The target is a bacterial antibiotic biosynthesis monooxygenase.

Target sequence: MILRAWTGRIRTADEAEYAAYIEATGGREYLATPGCLGWQMIFRDLGDGTSEVSTLSWWTGMDAIHGFAGPEPERAVYYPEDDRFLLDRPPQVRHHRVVAGALPTGG

Starting nanobody, numbered sequentially along its chain: EVQLVESGGRLVRTGGSLRLSCAASGSTSDIVGAGWFRQAPGKEREVVAIINFVRKFTHHADFVKGRFTISRDNAKNTVYLQMNSLKPEDTAVYYCAATLYSVPQEYWGQGTQVTVSS

Folding the sequences together gives this model.
């Protein structure tokens, strides 16, 4: 099991609108890829009017991630209106081998 | 709701070829991704190939690269796996999976057995 992690930064005031936008774009594409086990979006208020945002997705392996991200899986996948929200645009994402833990079972 | 039915699995000799079919029925207009997976006895299910309908590309696992090809026929709501140069280690139950735009759930077929004899 592999965790794909992307982290960016937005204005705190935009959290609700950005969450809805990502749920309709990247979130749907995660679930549209066979071998995606789930995803979450998380925020951390930085205290300066900006928020750190991460998308976390769990995958059966790198082959499933390739089905989402294409041949260069370390490259972030961006959507048309990301420029309205992102205060920076990190070029790469990180993949982590999941070796231990327990997660809430979904439905 | 979508139903997937795999077909085409059979016994073949090493070096032989097969084409597997995955026919989708039901509410198929929202299918945005599909893939082939396999499971050998006592092993975990593994990805063989994935087709991304949204960004229109395919991925094949390294252990089948150059030998297997995923493709689709939209008019027939069918995804194929062309399997060439088959090896005994390709022996497994092959499963088709599909994902929908509107429902956060993967749909699976019942599987088709492929057996490769030496």
């Amino acid at each position: 099991m592999i965790l794909r992690a992307w982290t960016g930064r937005i204005r705190t005031a935009d959290e609700a609108e950005y969450a809805a936008y990502i749920e309709a774009t990247g979130g749907r594409e995660y679930l549209a890829t066979p071998g995606c086990l789930g995803w979450q979006m998380i925020f951390r208020d930085l205290g300066d009017g900006t928020s750190e945002v991460s998308t976390l997705s769990w995958w059966t392996g790198m082959d499933a991630i390739h089905g989402f991200a294409g041949p260069e899986p370390e490259r972030a996948v961006y959507y048309p209106e990301d420029d309205r929200f992102l205060l920076d645009r990190p070029p790469q994402v990180r993949h982590h081998r999941v070796v231990a833990g327990a997660l809430p079972t979904g439905g | 709701e979508v139903q997937l039915v795999e077909s085409g699995g059979r016994l073949v000799r090493t070096g032989g070829s097969l084409r597997l079919s995955c026919a989708a029925s039901g509410s198929t207009s929202d299918i945005v991704g599909a893939g082939w997976f396999r499971q050998a006895p006592g092993k975990e299910r593994e990805v063989v190939a994935i087709i991304n309908f949204v960004r229109k590309f395919t991925h094949h696992a390294d252990f089948v690269k150059g030998r297997f090809t995923i493709s689709r026929d939209n008019a027939k709501n069918t995804v194929y796996l062309q399997m060439n140069s088959l090896k005994p280690e390709d022996t497994a139950v092959y499963y088709c999976a599909a994902t929908l735009y509107s429902v956060p759930q993967e749909y699976w077929g019942q599987g088709t057995q492929v057996t490769v004899s030496s």

All structures here are predicted, and every verdict on binding is computed from them rather than measured.

## Step 1: Position 52

The first mutation is N to H at position 52, in CDR2 of the starting nanobody, which serves as the reference. N52 forms a hydrogen bond with the backbone of target G67. The variant ranks lower and is set aside. It cannot be placed reliably on the target, but a rigid imidazole may be unable to reproduce the bonding geometry of the smaller amide.

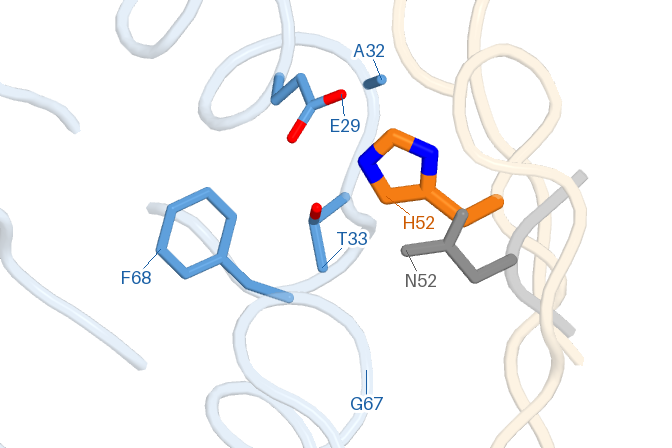
N to H at position 52, with the old side chain in gray, the new one in orange and target residues, including G67 and F68, in blue. In every panel, a dashed line is a polar contact in that particular model; the description keeps to bonds found in a majority of the models.

## Step 2: Position 106

In CDR3, E106 lies against target P34 and hydrogen-bonds to the backbone of target G35. Changing E to A at position 106 is expected to hurt, so glutamate stays. The variant's pose is uncertain, though a methyl group presumably offers this target loop neither the reach nor the hydrogen-bond acceptor of glutamate.

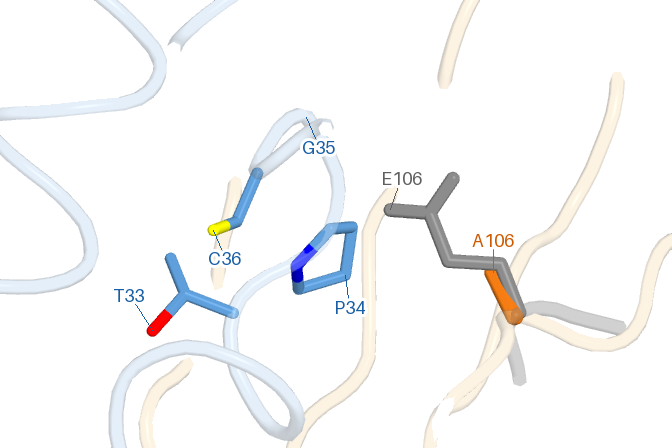
E to A at position 106, beside target T33, P34, G35 and C36.

## Step 3: Position 55

The mutation R to E at position 55 reverses the charge of a CDR2 residue that forms a salt bridge with target E29 and a hydrogen bond with the backbone of target F68. The variant is predicted to bind worse. No dependable pose emerges, but placing a carboxylate near E29 probably turns attraction into repulsion.

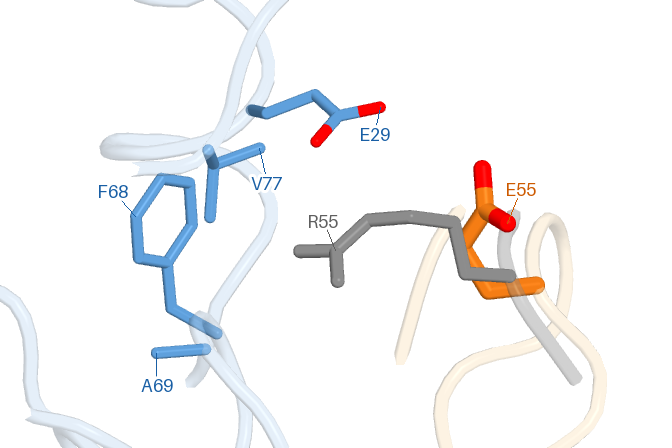
R to E at position 55, laid onto the reference pose near target E29 and F68.

## Step 4: Position 59

H59, in CDR2, rests against the target's helical residues D63 and H66 and hydrogen-bonds to D63. With H to Q at position 59, the design is inferior by the score. Its contacts cannot be assigned with confidence. Glutamine can still form hydrogen bonds, so the missing feature may be the flat ring.

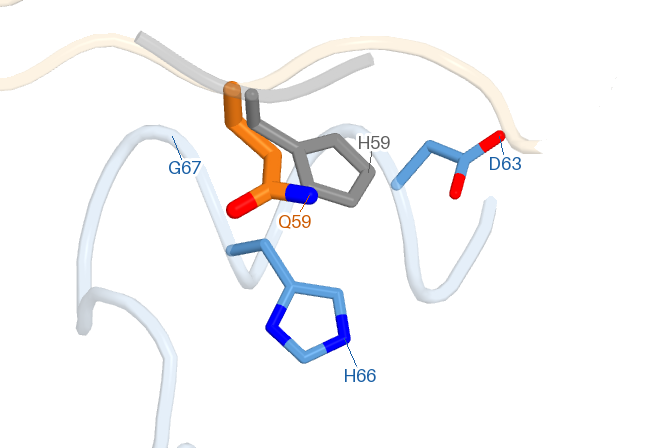
H to Q at position 59, with target D63, H66 and G67.

## Step 5: Positions 55 and 57

This step combines R to H at position 55 with F to Y at position 57. In the reference, R55 engages target E29 and F68, while F57 covers target G67 and G70. The pair ranks lower and is dropped. Histidine, shorter and mostly uncharged, would probably weaken the salt bridge, but the pose is unreliable and either mutation could be responsible.

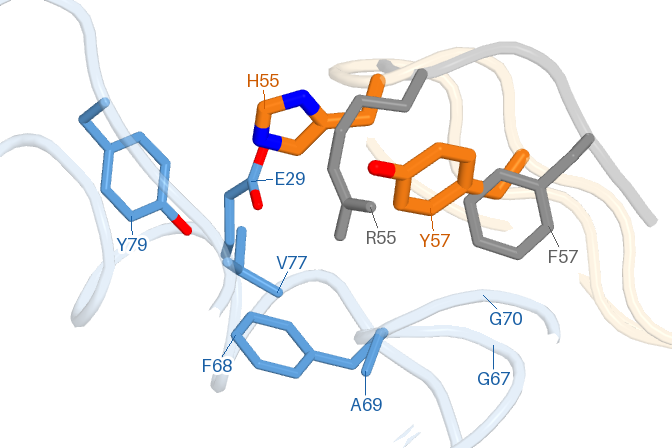
R to H at position 55 and F to Y at position 57, near target E29, G67, F68 and G70.

## Step 6: Position 57

Here F to Y at position 57 is made alone, adding a hydroxyl to the ring that lies over target G67 and G70. Predicted binding is worse, and phenylalanine is retained. The model gives no trustworthy placement. Glycines let a ring approach the backbone closely, and such a fit may leave little room for a polar substituent.

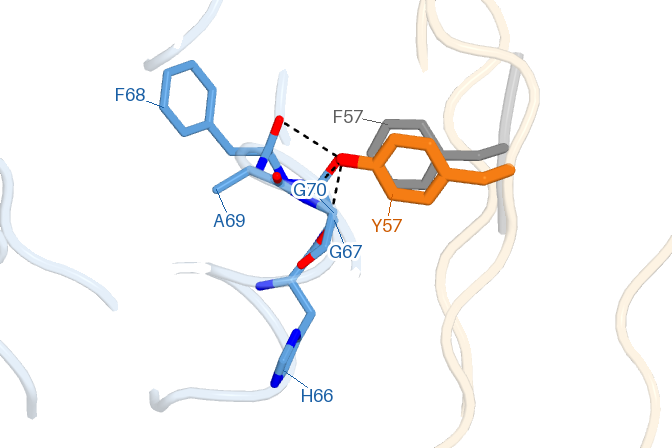
F to Y at position 57, alongside target H66 through G70.

## Step 7: Position 33

The binder's G33, in CDR1, only grazes target A32 and P34. The mutation G to M at position 33 is expected to hurt and is not kept. Where the methionine would settle is unclear, but even a flexible side chain may crowd a site so near the target.

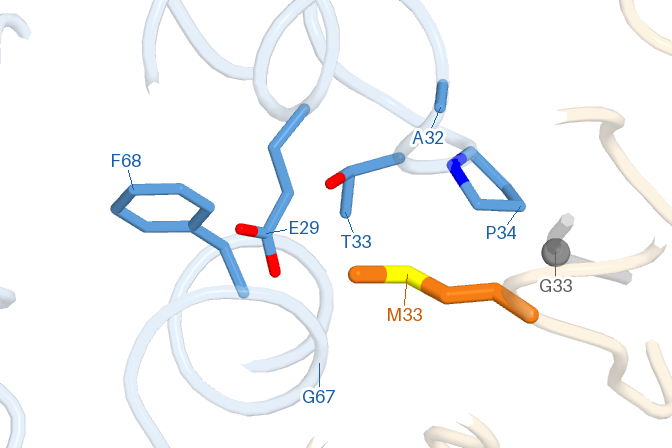
G to M at position 33, with target A32, T33, P34 and G67.

## Step 8: Position 33

The mutation G to W at position 33 puts an indole on the same CDR1 site, where glycine lightly brushes target A32 and P34. The variant ranks below the reference. It too lacks a reliable pose, although the result fits the idea that space here is scarce.

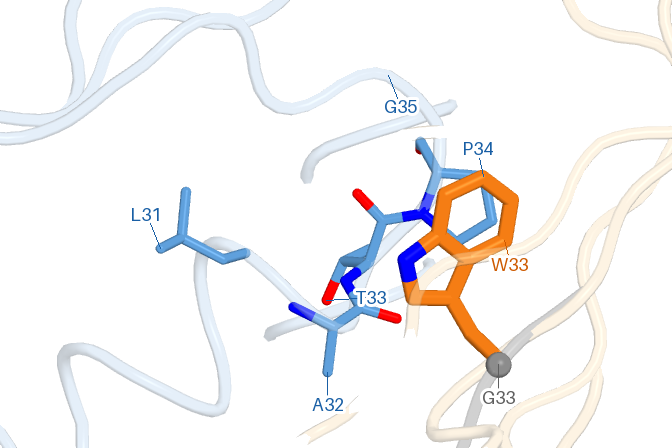
G to W at position 33, superimposed on the reference pose beside target L31 through G35.

## Step 9: Position 52

Changing N to A at position 52 removes the amide that bonds to the backbone of target G67. This design is inferior by the score, leaving the starting nanobody as the reference. The complex is not modelled confidently. Since both histidine and alanine rank lower, the site seems to need asparagine's particular length and polarity.

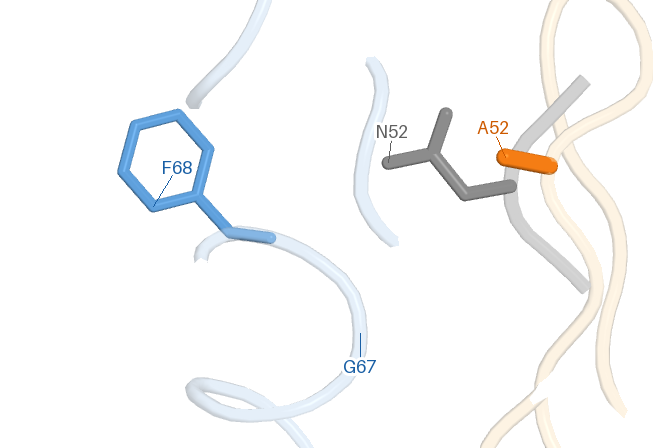
N to A at position 52, overlaid on the reference pose with target G67 and F68.

## Step 10: Positions 54 and 99

Two mutations enter together, V to L at position 54 in CDR2 and T to N at position 99 in CDR3. V54 touches target E29, while T99 contacts target A32 and P34 and hydrogen-bonds to the A32 backbone. The variant is predicted to bind far better and becomes the reference.

L54 still touches target E29. N99 keeps threonine's packing partners but bonds to the backbone of target L31 instead, and R55 loses its bond to target F68. Longer side chains without a branch next to the backbone may fit this helix more comfortably, though the gain cannot be assigned to either mutation.

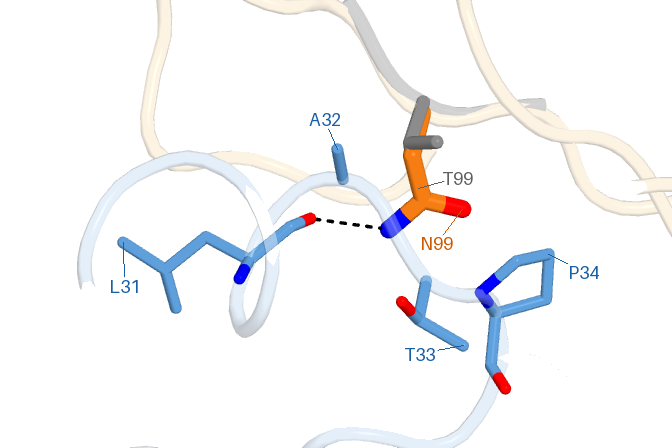
T to N at position 99, facing target L31, A32, T33 and P34.

## Step 11: Position 32

The binder's V32, in CDR1, sits against target A32, and V to G at position 32 removes that side chain. The result ranks far higher and is carried forward as the reference.

G32 hardly meets the target, but the backbone of neighboring G33 now hydrogen-bonds to that of target A32. N99 gains a bond to the backbone of target T33, and R55 regains its bond to target F68. Contacts lapse between binder V47 and target A64, and between binder I50 and target P34. Glycine's small size and flexibility probably let CDR1 settle into a better geometry for backbone bonding.

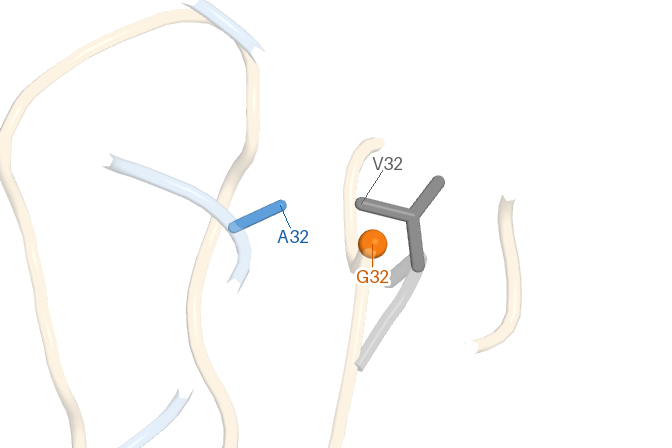
V to G at position 32, opposite target A32.

## Step 12: Position 104

P104, in CDR3, contacts target L31. With P to L at position 104, the design is superior by the score and takes over as the reference. Leucine keeps that contact and extends to L37 and G38 on a target strand. Burial of more nonpolar surface is the likely benefit.

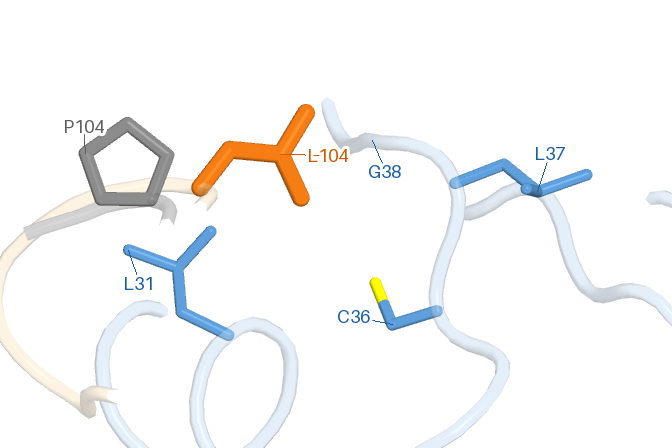
P to L at position 104, with target L31, L37 and G38.

## Step 13: Position 59

The mutation H to W at position 59 enlarges the ring that lies against target D63 and H66 and bonds to D63. The ranking is essentially unchanged, so histidine stays. Tryptophan touches the same residues but directs its hydrogen bond to target H66, which suggests that the bond to D63 is replaceable.

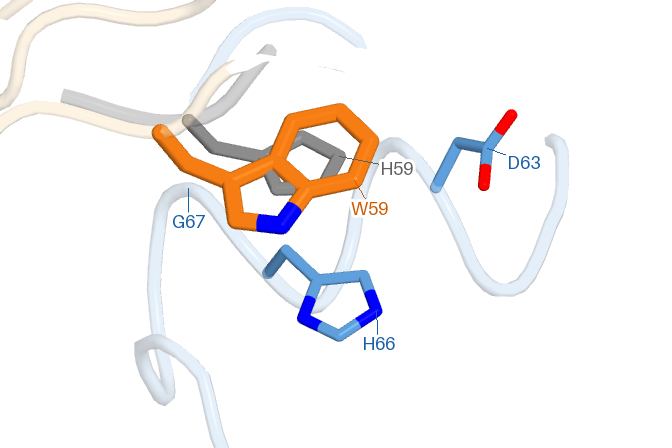
H to W at position 59, near target D63, H66 and G67.

## Step 14: Position 59

Next, H to Y at position 59 exchanges the imidazole beside target D63 and H66 for a phenol. The variant ranks level with the reference and is not adopted. Tyrosine preserves both the packing and the bond to D63. An aromatic ring with a polar group seems sufficient here, whereas glutamine, tried in the starting design, lacks the ring.

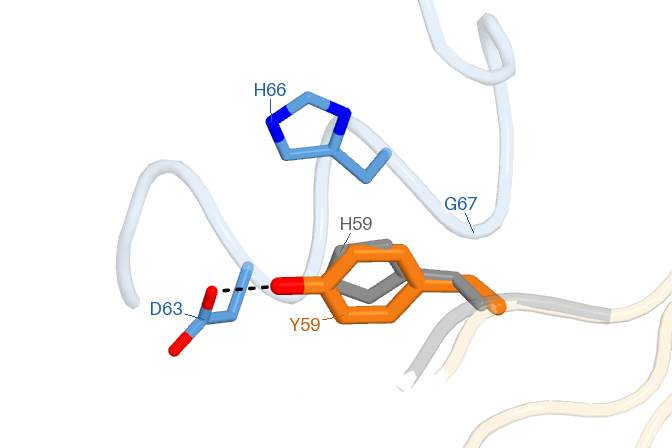
H to Y at position 59, near target D63, H66 and G67.

## Step 15: Position 33

The binder's G33 now shares a backbone hydrogen bond with target A32. After G to I at position 33, the design is predicted to bind far worse, and glycine remains.

Isoleucine contacts target T33 and P34, but the backbone bond is gone. CDR2 is affected too: L54, R55 and F57 lose their packing against target A32, E29 and F68, respectively, although R55 picks up target V77. As suspected for methionine and tryptophan, the added bulk probably prevents a close approach.

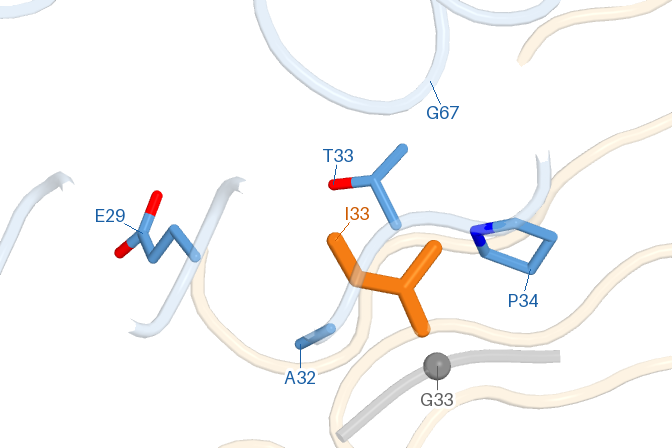
G to I at position 33, with target E29, A32, T33 and P34.

## Step 16: Position 103

V103, in CDR3, makes only glancing contact with target L31. Changing V to Y at position 103 is expected to make little difference, and the reference stands. Tyrosine is just as marginal a neighbor of L31, so this position probably lies at the rim of the interface.

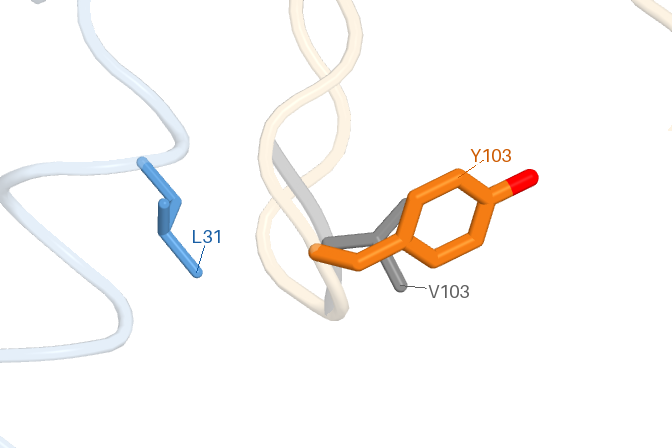
V to Y at position 103, beside target L31.

## Step 17: Position 97

The mutation A to V at position 97 enlarges a residue at the base of CDR3 that scarcely reaches target P34. The two designs are comparable by the score, so alanine is kept. Valine does make fuller contact with the proline, but this apparently adds little where binder F37 and N99 already cover it.

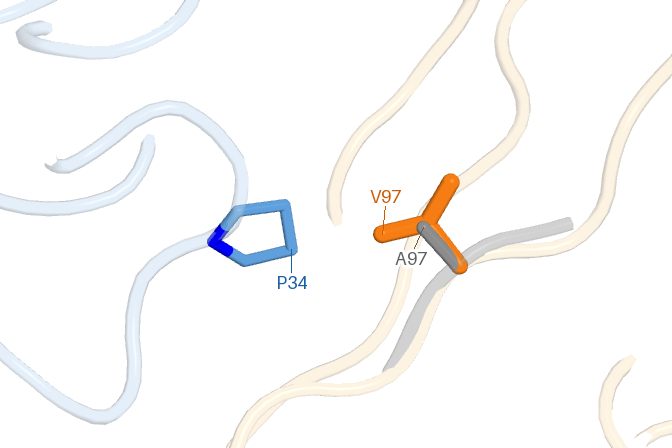
A to V at position 97, next to target P34.

## Step 18: Positions 54 and 99

This step pairs L to I at position 54 with N to R at position 99. L54 touches target E29 and A32, while N99 lies along target A32, T33 and P34 and bonds to the backbone of L31 and T33. The variant ranks about the same, and neither mutation is carried forward.

I54 retains only target E29. R99 keeps asparagine's contacts and adds a bond to the backbone of target C36, while E106 gains contact with target P34. Gains and losses may cancel, or both mutations may be nearly neutral.

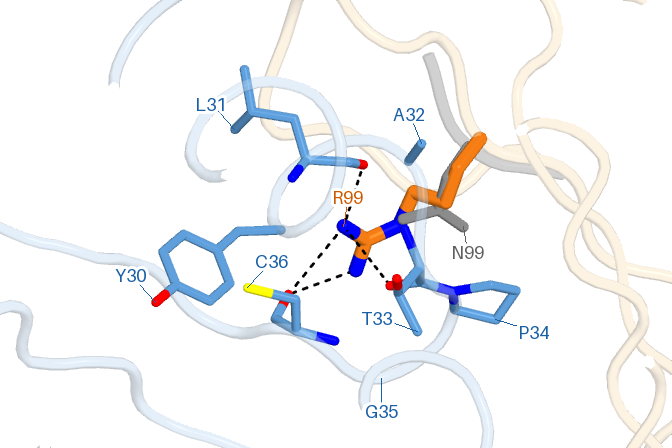
N to R at position 99, along target Y30 through C36.

## Step 19: Position 104

L104 spans target L31, L37 and G38. The mutation L to T at position 104 is expected to hurt, so leucine stays. Threonine, like the original proline, reaches only L31, supporting the inference that a longer nonpolar side chain helps by covering the strand.

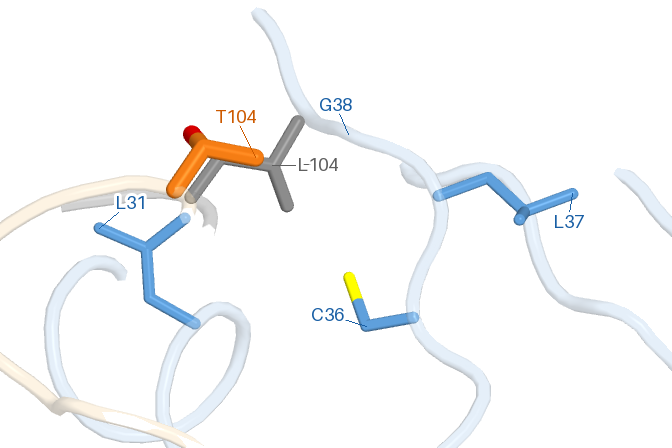
L to T at position 104, with target L31, L37 and G38.

## The final design and what the target favors

The best design is the reference from step 12, which ranks far above the start. It carries V to G at position 32, V to L at position 54, T to N at position 99 and P to L at position 104.

Final sequence: EVQLVESGGRLVRTGGSLRLSCAASGSTSDIGGAGWFRQAPGKEREVVAIINFLRKFTHHADFVKGRFTISRDNAKNTVYLQMNSLKPEDTAVYYCAANLYSVLQEYWGQGTQVTVSS

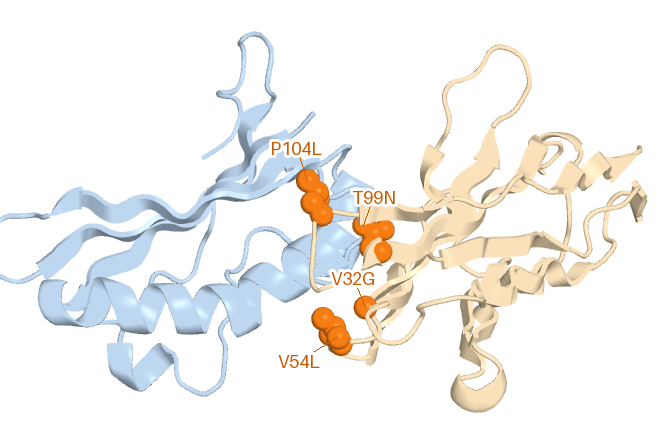
The final complex, with the target in pale blue, the binder in pale orange and the side chains that differ from the start as orange spheres.

The predictions favor a binder that hydrogen-bonds to the target's backbone from L31 to G35 and at G67 and F68. Along the first stretch, they prefer glycine at binder positions 32 and 33, a hydrogen-bonding side chain at 99 and glutamate at 106. Asparagine at 99 with leucine at 54 ranks about level with arginine and isoleucine there. Leucine at 104 supplies the nonpolar reach to the adjoining target strand.

In CDR2, the preferred residues are asparagine at 52 for the target backbone, arginine at 55 opposite target E29, phenylalanine at 57 over the target's glycines, and an aromatic ring able to hydrogen-bond at 59.

The changes to avoid, by these predictions, are bulk at binder position 33, histidine or alanine at 52, negative charge at 55, a ring hydroxyl at 57, glutamine at 59, and short side chains at 104 or 106. The larger residues tried at 97 and 103 bring no clear gain, and extra packing appears to be a poor trade when it displaces a backbone hydrogen bond.